Designing a nanobody against Ectocarpus QCR7

The starting design is a 116-residue nanobody that sits against a helix of its target, the ubiquinol cytochrome c reductase subunit QCR7 from Ectocarpus. Every structure and outcome here is a computational prediction, not a measurement.

Target sequence: MARVLKKAGDFVLDVAATQYKRSMTRKLNAFGLKFDDLMIEEDPDVAEAVRRLTPEQQLARKRRQFRAFDISLKKTPLPDHIQAVQDPFEPYLQDIIKEVREERLERELLNQR

Starting nanobody: QVQLQESGGGLVQAGGSLRLSCAASGNTSSINFMGWYRQAPGKEREFVAGIYGDSTDYADSVKGRFTISRDNAKNTVYLQMNSLKPEDTAVYYCAAMSLSSGTGYWGQGTQVTVSS

Predicted complex (target, then binder):
Amino acid sequence: MARVLKKAGDFVLDVAATQYKRSMTRKLNAFGLKFDDLMIEEDPDVAEAVRRLTPEQQLARKRRQFRAFDISLKKTPLPDHIQAVQDPFEPYLQDIIKEVREERLERELLNQR
Amino acid sequence: QVQLQESGGGLVQAGGSLRLSCAASGNTSSINFMGWYRQAPGKEREFVAGIYGDSTDYADSVKGRFTISRDNAKNTVYLQMNSLKPEDTAVYYCAAMSLSSGTGYWGQGTQVTVSS
């Protein structure tokens, strides 16, 4: 019973994850965004991770974000041929954020006695 | 639902300064971007300045003269406009966007007139 319920739950989660990713891909492509562009610097760990990017990566991230701002306000999604060549789930920030968070947690534990 | 209220527009001589403010109210927790656009008579609405987290961007025509800043505690964005030129004359619109929903919002606009 538990193994069958676990497999059924995994299937439902897999279908939901696939539909979510498909929907997210469509939105990201329309705005010319990468998934990692949605992680914002109001979180101090994200701010530090962005500071660790190369200047070229920081500029590209900034240009994508401000282009998406303009697209949303004017309701002018990117042309289909531009959307078709994008890789919105290409990671560039997620692993850096994880590293920053582990470093902070290690410091907090060392400061505990 | 988000409402944007601009203030600070007016008439100023060339070389002068103005400070625009835009206060956001309503469900503001989802607002990621805030910024300013402007529209001169007979022209399209154009980007002036924007702020997202610590990141700012400016139109080339205003770099070095205009500075955008944000007070997150008050959900207010400011545009400090220095060394104003007659070509800066326009209606200035505050804009905001929720990045997660893709929803954008506009203010009503405030007139800035720069006389020579």

Numbering runs sequentially along each chain, not by an antibody scheme. Binder Phe33, in the CDR1 loop, lies on target Gln65, Phe66 and Phe69. CDR2 reaches toward target Ile40 and Lys62, and CDR3 covers target Ala68, Phe69, Ser72 and Leu73. The framework joins in, with Tyr37 hydrogen bonding to target Asp70.

Each step makes replacements in the binder and is compared with the baseline, the best design so far.

1. Problem: Gly50, Ile51 and Ala96 only graze the target, around its Phe66 and Phe69, while Asp57 rests on target Lys62 and Phe66. What would you expect Gly50 to Trp, Ile51 to Val, Asp57 to Trp and Ala96 to Phe to do to binding? Solution: Probably weaken it greatly. No reliable pose emerges, perhaps because the added rings crowd the interface or the fold. The baseline stays.

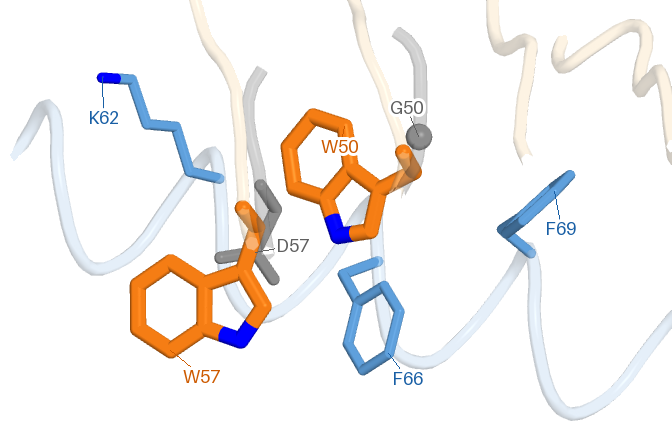
Asp57 to Trp and Gly50 to Trp beside target Lys62, Phe66 and Phe69, with old side chains gray, new ones orange and target residues blue. In every panel, a dashed line is a polar contact in that particular model; the text follows the consensus of the predictions, so the two can differ.

2. Problem: Asp54 brushes target Glu41, and Leu99 brushes target Leu33, Asp37 and Leu38. Would Asp54 to Ser and Leu99 to His make the binder better? Solution: Probably, yes, and both carry forward. Neither new residue holds a steady contact, but the pose shifts, bringing binder Phe33 onto target Leu73 and binder Tyr52 onto target Phe69. Removing a negative charge near target Glu41 may help.

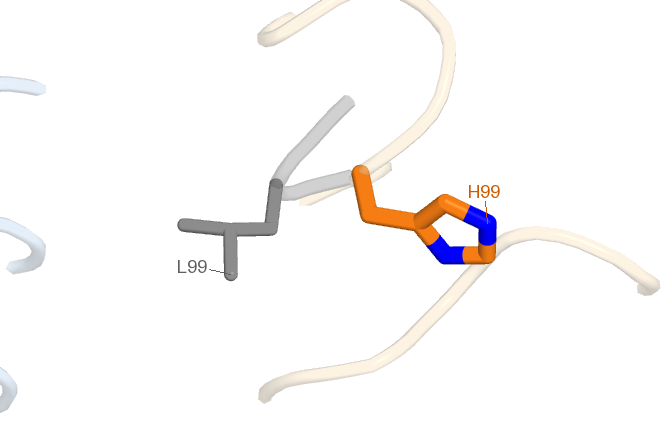
Leu99 to His, with the old binder overlaid on the new pose and no target residue near enough to draw.

3. Problem: Phe33 now lies on target Phe66, Phe69 and Leu73, and Tyr105 skims that same leucine. What's the verdict on Phe33 to Glu with Tyr105 to Arg? Solution: Unfavourable, with much weaker predicted binding. The pose shifts, Glu33 keeps only target Phe69, and Arg105 remains peripheral. A carboxylate likely suits this hydrophobic patch poorly.

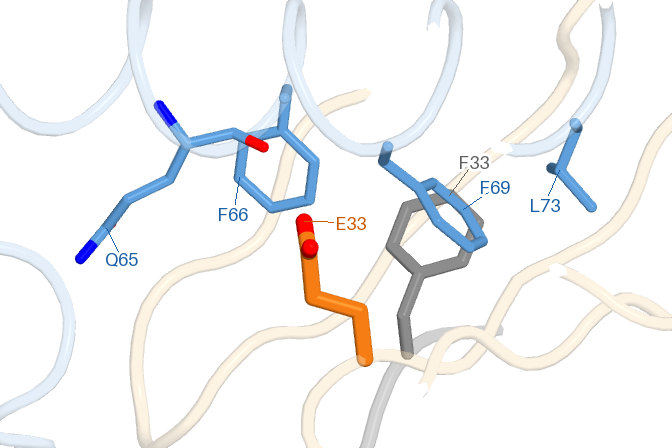
Phe33 to Glu beside target Gln65, Phe66, Phe69 and Leu73.

4. Problem: Phe33 shares target Phe66 and Phe69 with Tyr52, which also touches target Ile40 and Gln65. With Phe33 to Ile and Tyr52 to Val, does the variant bind more tightly than the baseline? Solution: Yes, much more tightly in the prediction, and it becomes the baseline. Both new residues meet target Gln65 and Phe66. In a shifted pose, binder Ile33, Tyr37 and Ala95 surround target Phe69, and binder Asn32 reaches target Ile40. Trimming both rings together may let the helix seat better.

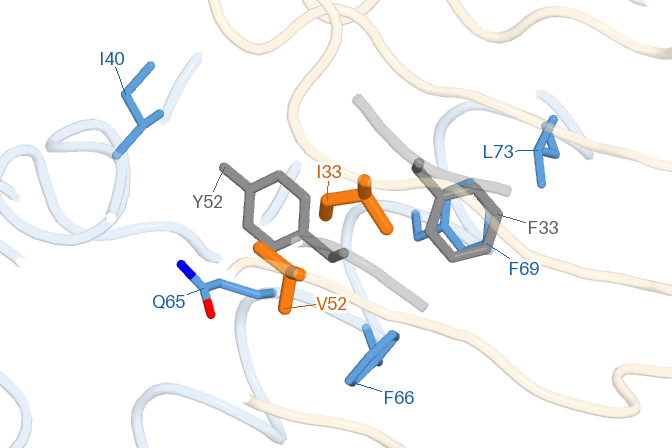
Tyr52 to Val and Phe33 to Ile beside target Ile40, Gln65, Phe66, Phe69 and Leu73.

5. Problem: Ser55 grazes target Glu41 and Phe66, and Asp57 now forms a salt bridge with target Lys62. How would you expect Ser55 to Glu and Asp57 to Arg to affect binding? Solution: They probably weaken it. Arg57 keeps target Phe66 but loses the lysine, which Glu55 only skims. Putting a positive charge beside that lysine is a plausible cost.

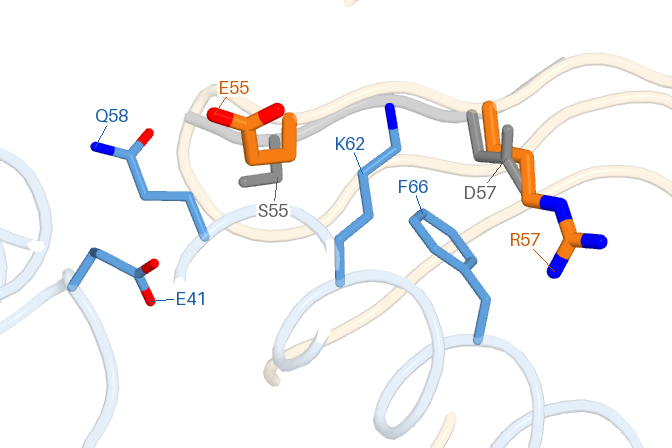
Asp57 to Arg and Ser55 to Glu beside target Glu41, Gln58, Lys62 and Phe66.

6. Problem: The backbones of Ser54 and Thr56 hydrogen bond to target Glu41 and Lys62 respectively, Asp57 pairs with that lysine, and Ala95 touches target Phe69 and Leu73. Would Ser54 to Phe, Thr56 to Gly, Asp57 to Asn and Ala95 to Pro improve the binder? Solution: Probably not; it looks worse. Gly56 and Pro95 preserve their contacts, but Phe54 leaves target Glu41 and Asn57 cannot form the salt bridge. These polar losses may outweigh a new hydrogen bond from binder Ser55 to target Lys62.

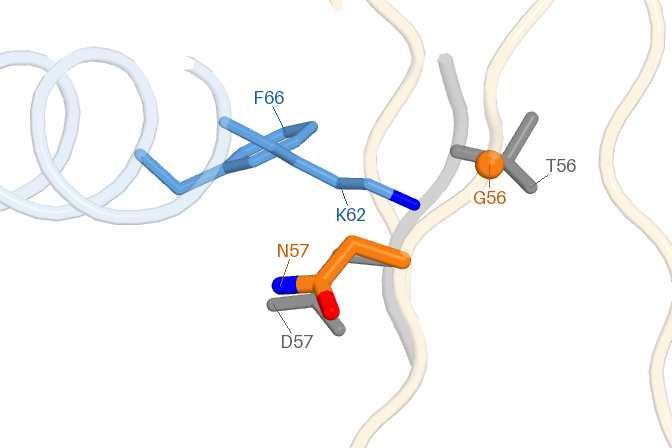
Asp57 to Asn and Thr56 to Gly beside target Lys62 and Phe66.

7. Problem: Ile33 and Val52 cover target Gln65 and Phe66, His99 touches target Ile40, and the Gly102 backbone bonds to target Ser72. What's the verdict on Ile33 to Ala, Val52 to Tyr, His99 to Leu and Gly102 to Leu? Solution: Neutral. Predicted binding is about the same, so the baseline stays. Ala33 touches only target Phe69, Tyr52 and Leu99 meet target Ile40, and Leu102 finds target Lys27, Phe31 and Leu33. Gains at the edge may offset losses at the centre.

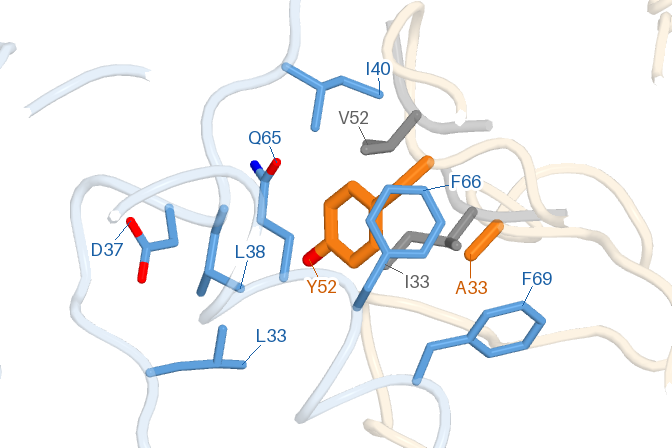
Val52 to Tyr and Ile33 to Ala, with target residues including Ile40, Gln65, Phe66 and Phe69.

8. Problem: Gly35 lies just off target Phe69, Thr56 and Asp57 hold target Lys62, and Gly102 bonds to target Ser72. Do Gly35 to Glu, Thr56 to Val, Asp57 to Asn and Gly102 to Asn give tighter binding than the baseline? Solution: No; predicted binding is far weaker, and the complex has no dependable pose. A charge beside the ring of target Phe69 is one suspect among several.

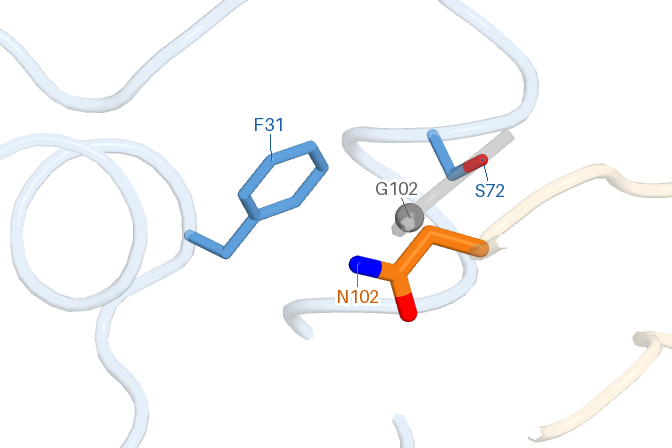
Gly102 to Asn beside target Phe31 and Ser72.

9. Problem: Gly35 and Ala95 sit by target Phe69, Gly53 grazes target Glu41, and Gly102 bonds to target Ser72. What would you expect from Gly35 to Ser, Gly53 to Asp, Ala95 to Asp and Gly102 to Asp? Solution: Probably much weaker binding. The binder adopts a different pose, with Asp95 paired to target Arg63 and Asp102 to target Arg67. These salt bridges apparently cannot make up for the original hydrophobic fit.

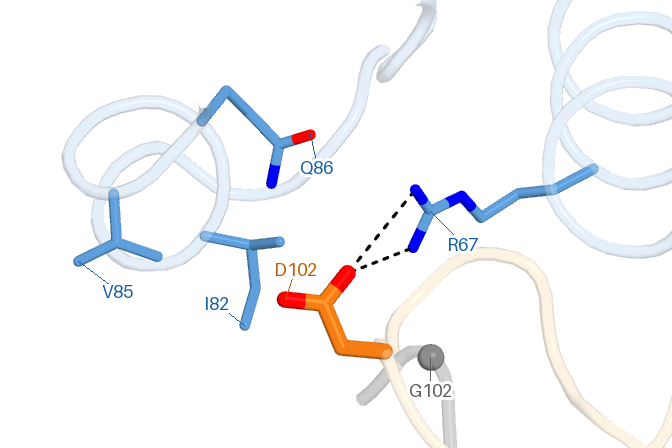
Gly102 to Asp beside target Arg67, Ile82, Val85 and Gln86, with the old binder overlaid on the new pose.

10. Problem: Asn32 rests on target Ile40, and Ala95 on target Phe69 and Leu73. Would Asn32 to Gly and Ala95 to Leu make a better binder? Solution: Probably not; it looks far worse, with no trustworthy pose. Leucine matches the patch chemically but may not fit where alanine does. Glycine could also loosen CDR1.

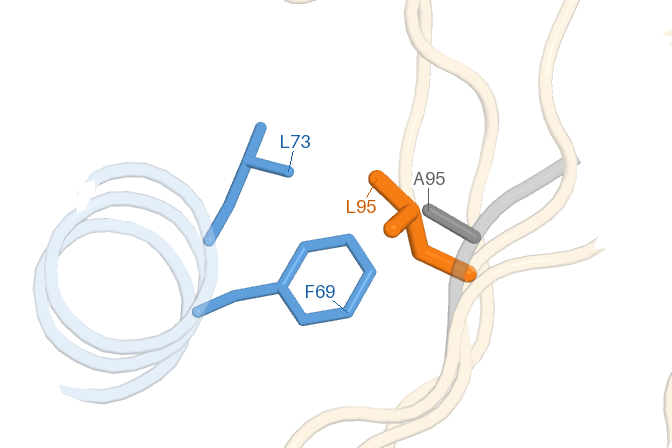
Ala95 to Leu beside target Phe69 and Leu73.

11. Problem: Thr28 has no steady contact, Ser55 grazes target Glu41 and Phe66, and Gly102 bonds to target Ser72, which Thr103 skims. What's the verdict on Thr28 to Val, Ser55 to Tyr, Gly102 to Leu and Thr103 to Asp? Solution: Favourable: predicted binding improves, and all four carry forward. Tyr55 lies against target Val50, Gln58, Arg61 and Lys62. Leu102 covers target Lys27, Phe31 and Leu33 while keeping the backbone bond, and binder Ser101 gains one to target Lys27. Val28 and Asp103 add no real contact, so wider coverage at both edges is the likely reason.

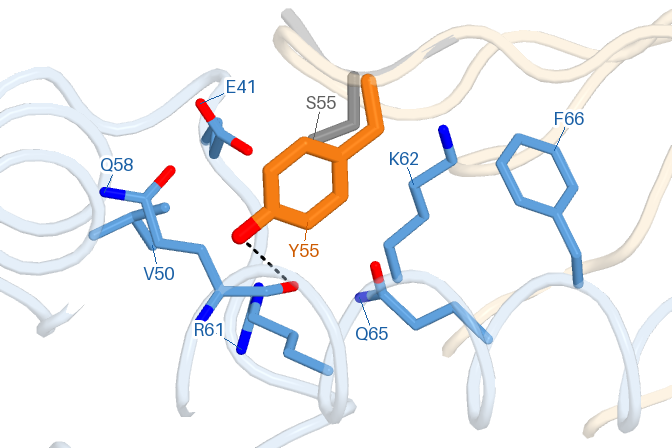
Ser55 to Tyr, with target residues including Val50, Gln58, Arg61 and Lys62.

12. Problem: Ser54 now bonds to target Glu41 through both backbone and side chain, and Ala95 still touches target Phe69 and Leu73. With Ser54 to Thr and Ala95 to Glu, is binding tighter than the baseline's? Solution: No; it is predicted to be far weaker. Thr54 loses the glutamate. Glu95 hydrogen bonds to target Ser72 and the backbone of target Leu73, but burying its bulk and charge probably costs more than those bonds return.

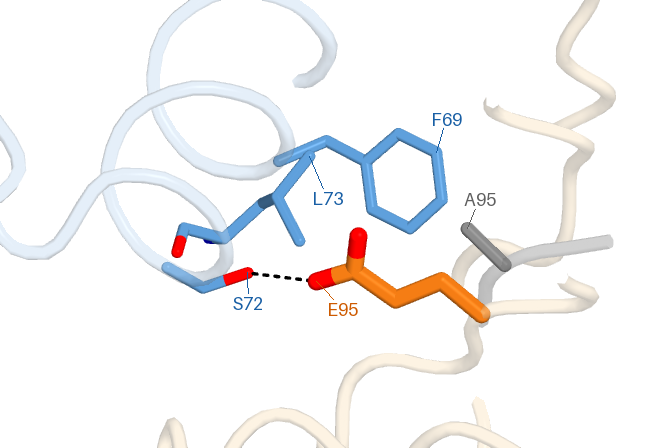
Ala95 to Glu beside target Phe69, Ser72 and Leu73.

13. Problem: Gly50 sits just off target Phe66, and Met97 lies across target Ala68, Phe69 and Ser72. What would you expect Gly50 to Leu and Met97 to Lys to do? Solution: Probably weaken binding severely; no convincing pose is found. As in step 1, position 50 may lack room, and lysine brings a charge to a largely nonpolar surface.

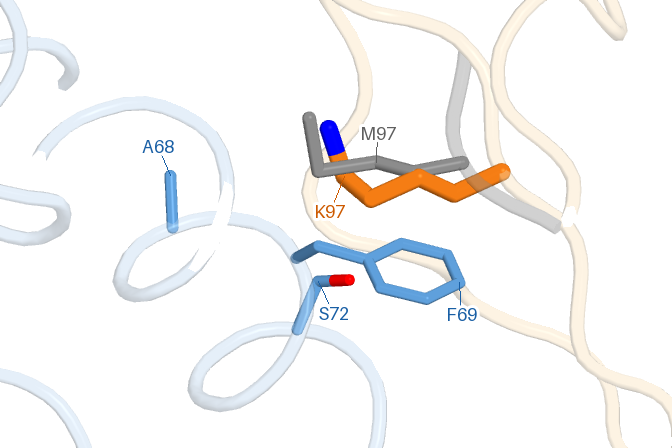
Met97 to Lys beside target Ala68, Phe69 and Ser72.

14. Problem: Asn32 touches target Ile40, and the Ser101 backbone bonds to target Lys27. Would Asn32 to Lys and Ser101 to Tyr make the binder better? Solution: Probably not; it looks unchanged, and the baseline stays. Lys32 adds a salt bridge to target Glu42, but Tyr101 only brushes target Lys27, and CDR3 loses backbone bonds to target Ser72. The effects may cancel.

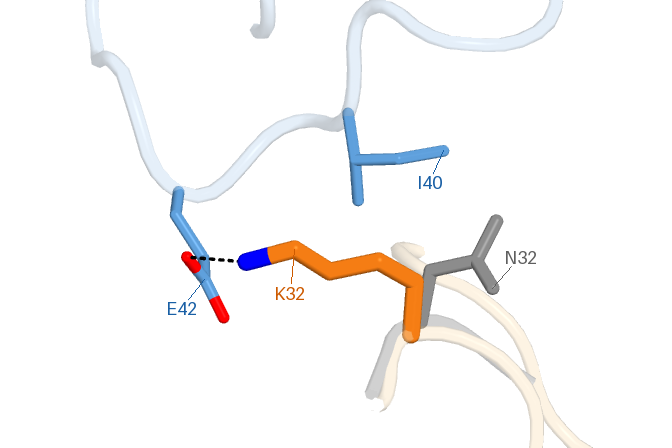
Asn32 to Lys beside target Ile40 and Glu42.

15. Problem: Val52 touches target Gln65 and Phe66, Tyr55 covers the patch around target Arg61, Asp57 rests on target Lys62 and Phe66, and His99 meets target Ile40. What's the verdict on Val52 to Leu, Tyr55 to Ser, Asp57 to Leu and His99 to Leu? Solution: Neutral, with predicted binding about the same and the baseline retained. Ser55 gives up the tyrosine's patch, and Leu52 keeps only target Gln65. Leu57 preserves its packing, while Leu99 moves to target Leu38. The contacts do not clearly explain the tie, but Tyr55 appears dispensable in this combination.

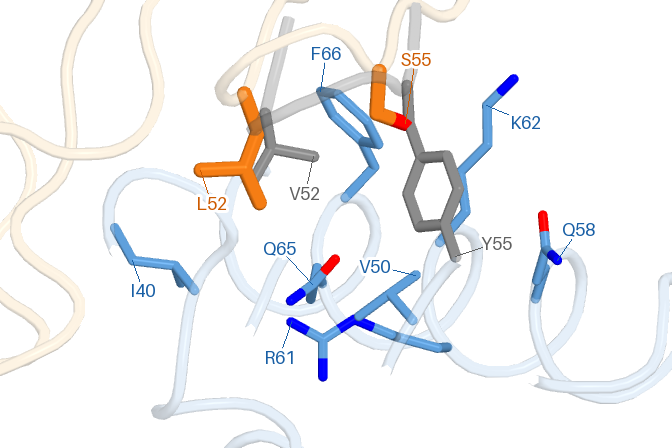
Tyr55 to Ser and Val52 to Leu, with target residues including Val50, Gln58, Arg61, Lys62, Gln65 and Phe66.

16. Problem: Ile33 lies on target Gln65, Phe66 and Phe69, while Ile51 only skims target Phe66. Do Ile33 to Val and Ile51 to Ser give tighter binding than the baseline? Solution: No, predicted binding is essentially unchanged, so neither is kept. Ser51 stays marginal. Val33 loses target Gln65 but retains both phenylalanines, which is probably enough.

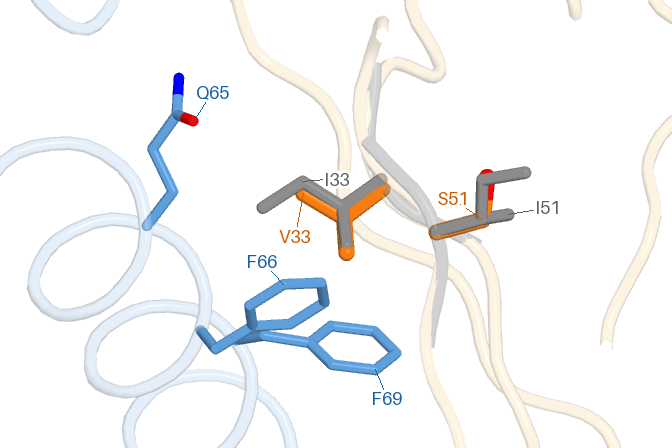
Ile33 to Val and Ile51 to Ser beside target Gln65, Phe66 and Phe69.

17. Problem: The Thr56 backbone bonds to target Lys62, and Met97 spans target Ala68, Phe69 and Ser72. What would you expect Thr56 to Gln and Met97 to Thr to do to binding? Solution: Probably weaken it. Gln56 has no steady contact, Thr97 reaches only target Phe69, and binder Ser54 releases target Glu41. Both loops seem to lose some grip.

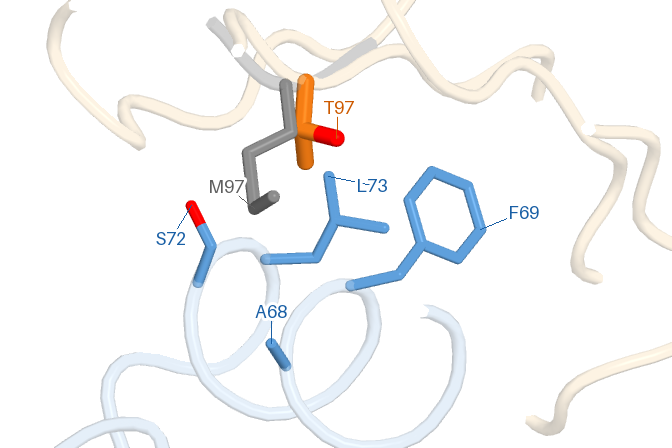
Met97 to Thr beside target Ala68, Phe69, Ser72 and Leu73.

The best design overall is the baseline from step 11, which also carries the replacements from steps 2 and 4. It is predicted to bind far better than the start, with a confidently modelled interface.

Final nanobody: QVQLQESGGGLVQAGGSLRLSCAASGNVSSINIMGWYRQAPGKEREFVAGIVGSYTDYADSVKGRFTISRDNAKNTVYLQMNSLKPEDTAVYYCAAMSHSSLDGYWGQGTQVTVSS

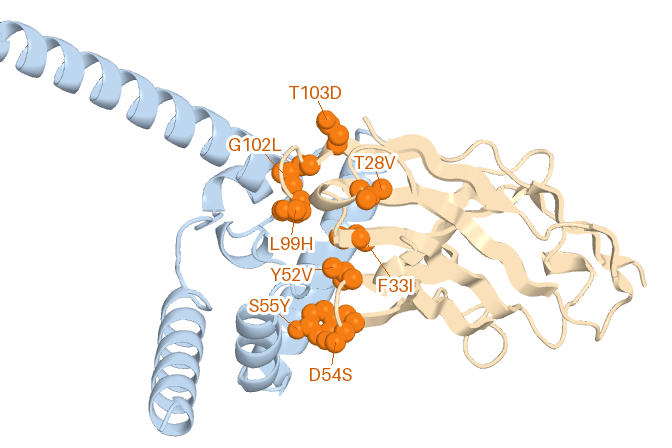
The final complex, with the target pale blue, the binder pale orange and side chains that differ from the start as orange spheres.

What does this target want? Since replacements always came in groups, individual preferences are inferences. The predictions favor a snug, nonpolar cover for target Phe66, Phe69 and Leu73. On the binder, that means isoleucine or valine at 33 paired with valine at 52, alanine at 95 and a long, uncharged methionine at 97, supported by framework Tyr37 and Trp106.

Around this centre, they favor binder Ser54 bonding to target Glu41, the Thr56 backbone bonding to target Lys62, and CDR3 backbone bonds to target Ser72. Binder position 57 accommodates aspartate or, in one combination, leucine. At the edges, binder Tyr55 and Leu102 extend the covered surface, though neither is shown to help alone.

The predictions disfavor designs with charges at binder positions 33, 35, 95 or 97, a positive charge at 57, or larger residues in place of Gly35, Gly50 and Ala95. New salt bridges and hydrogen bonds appear to be a poor trade for disturbing the hydrophobic centre.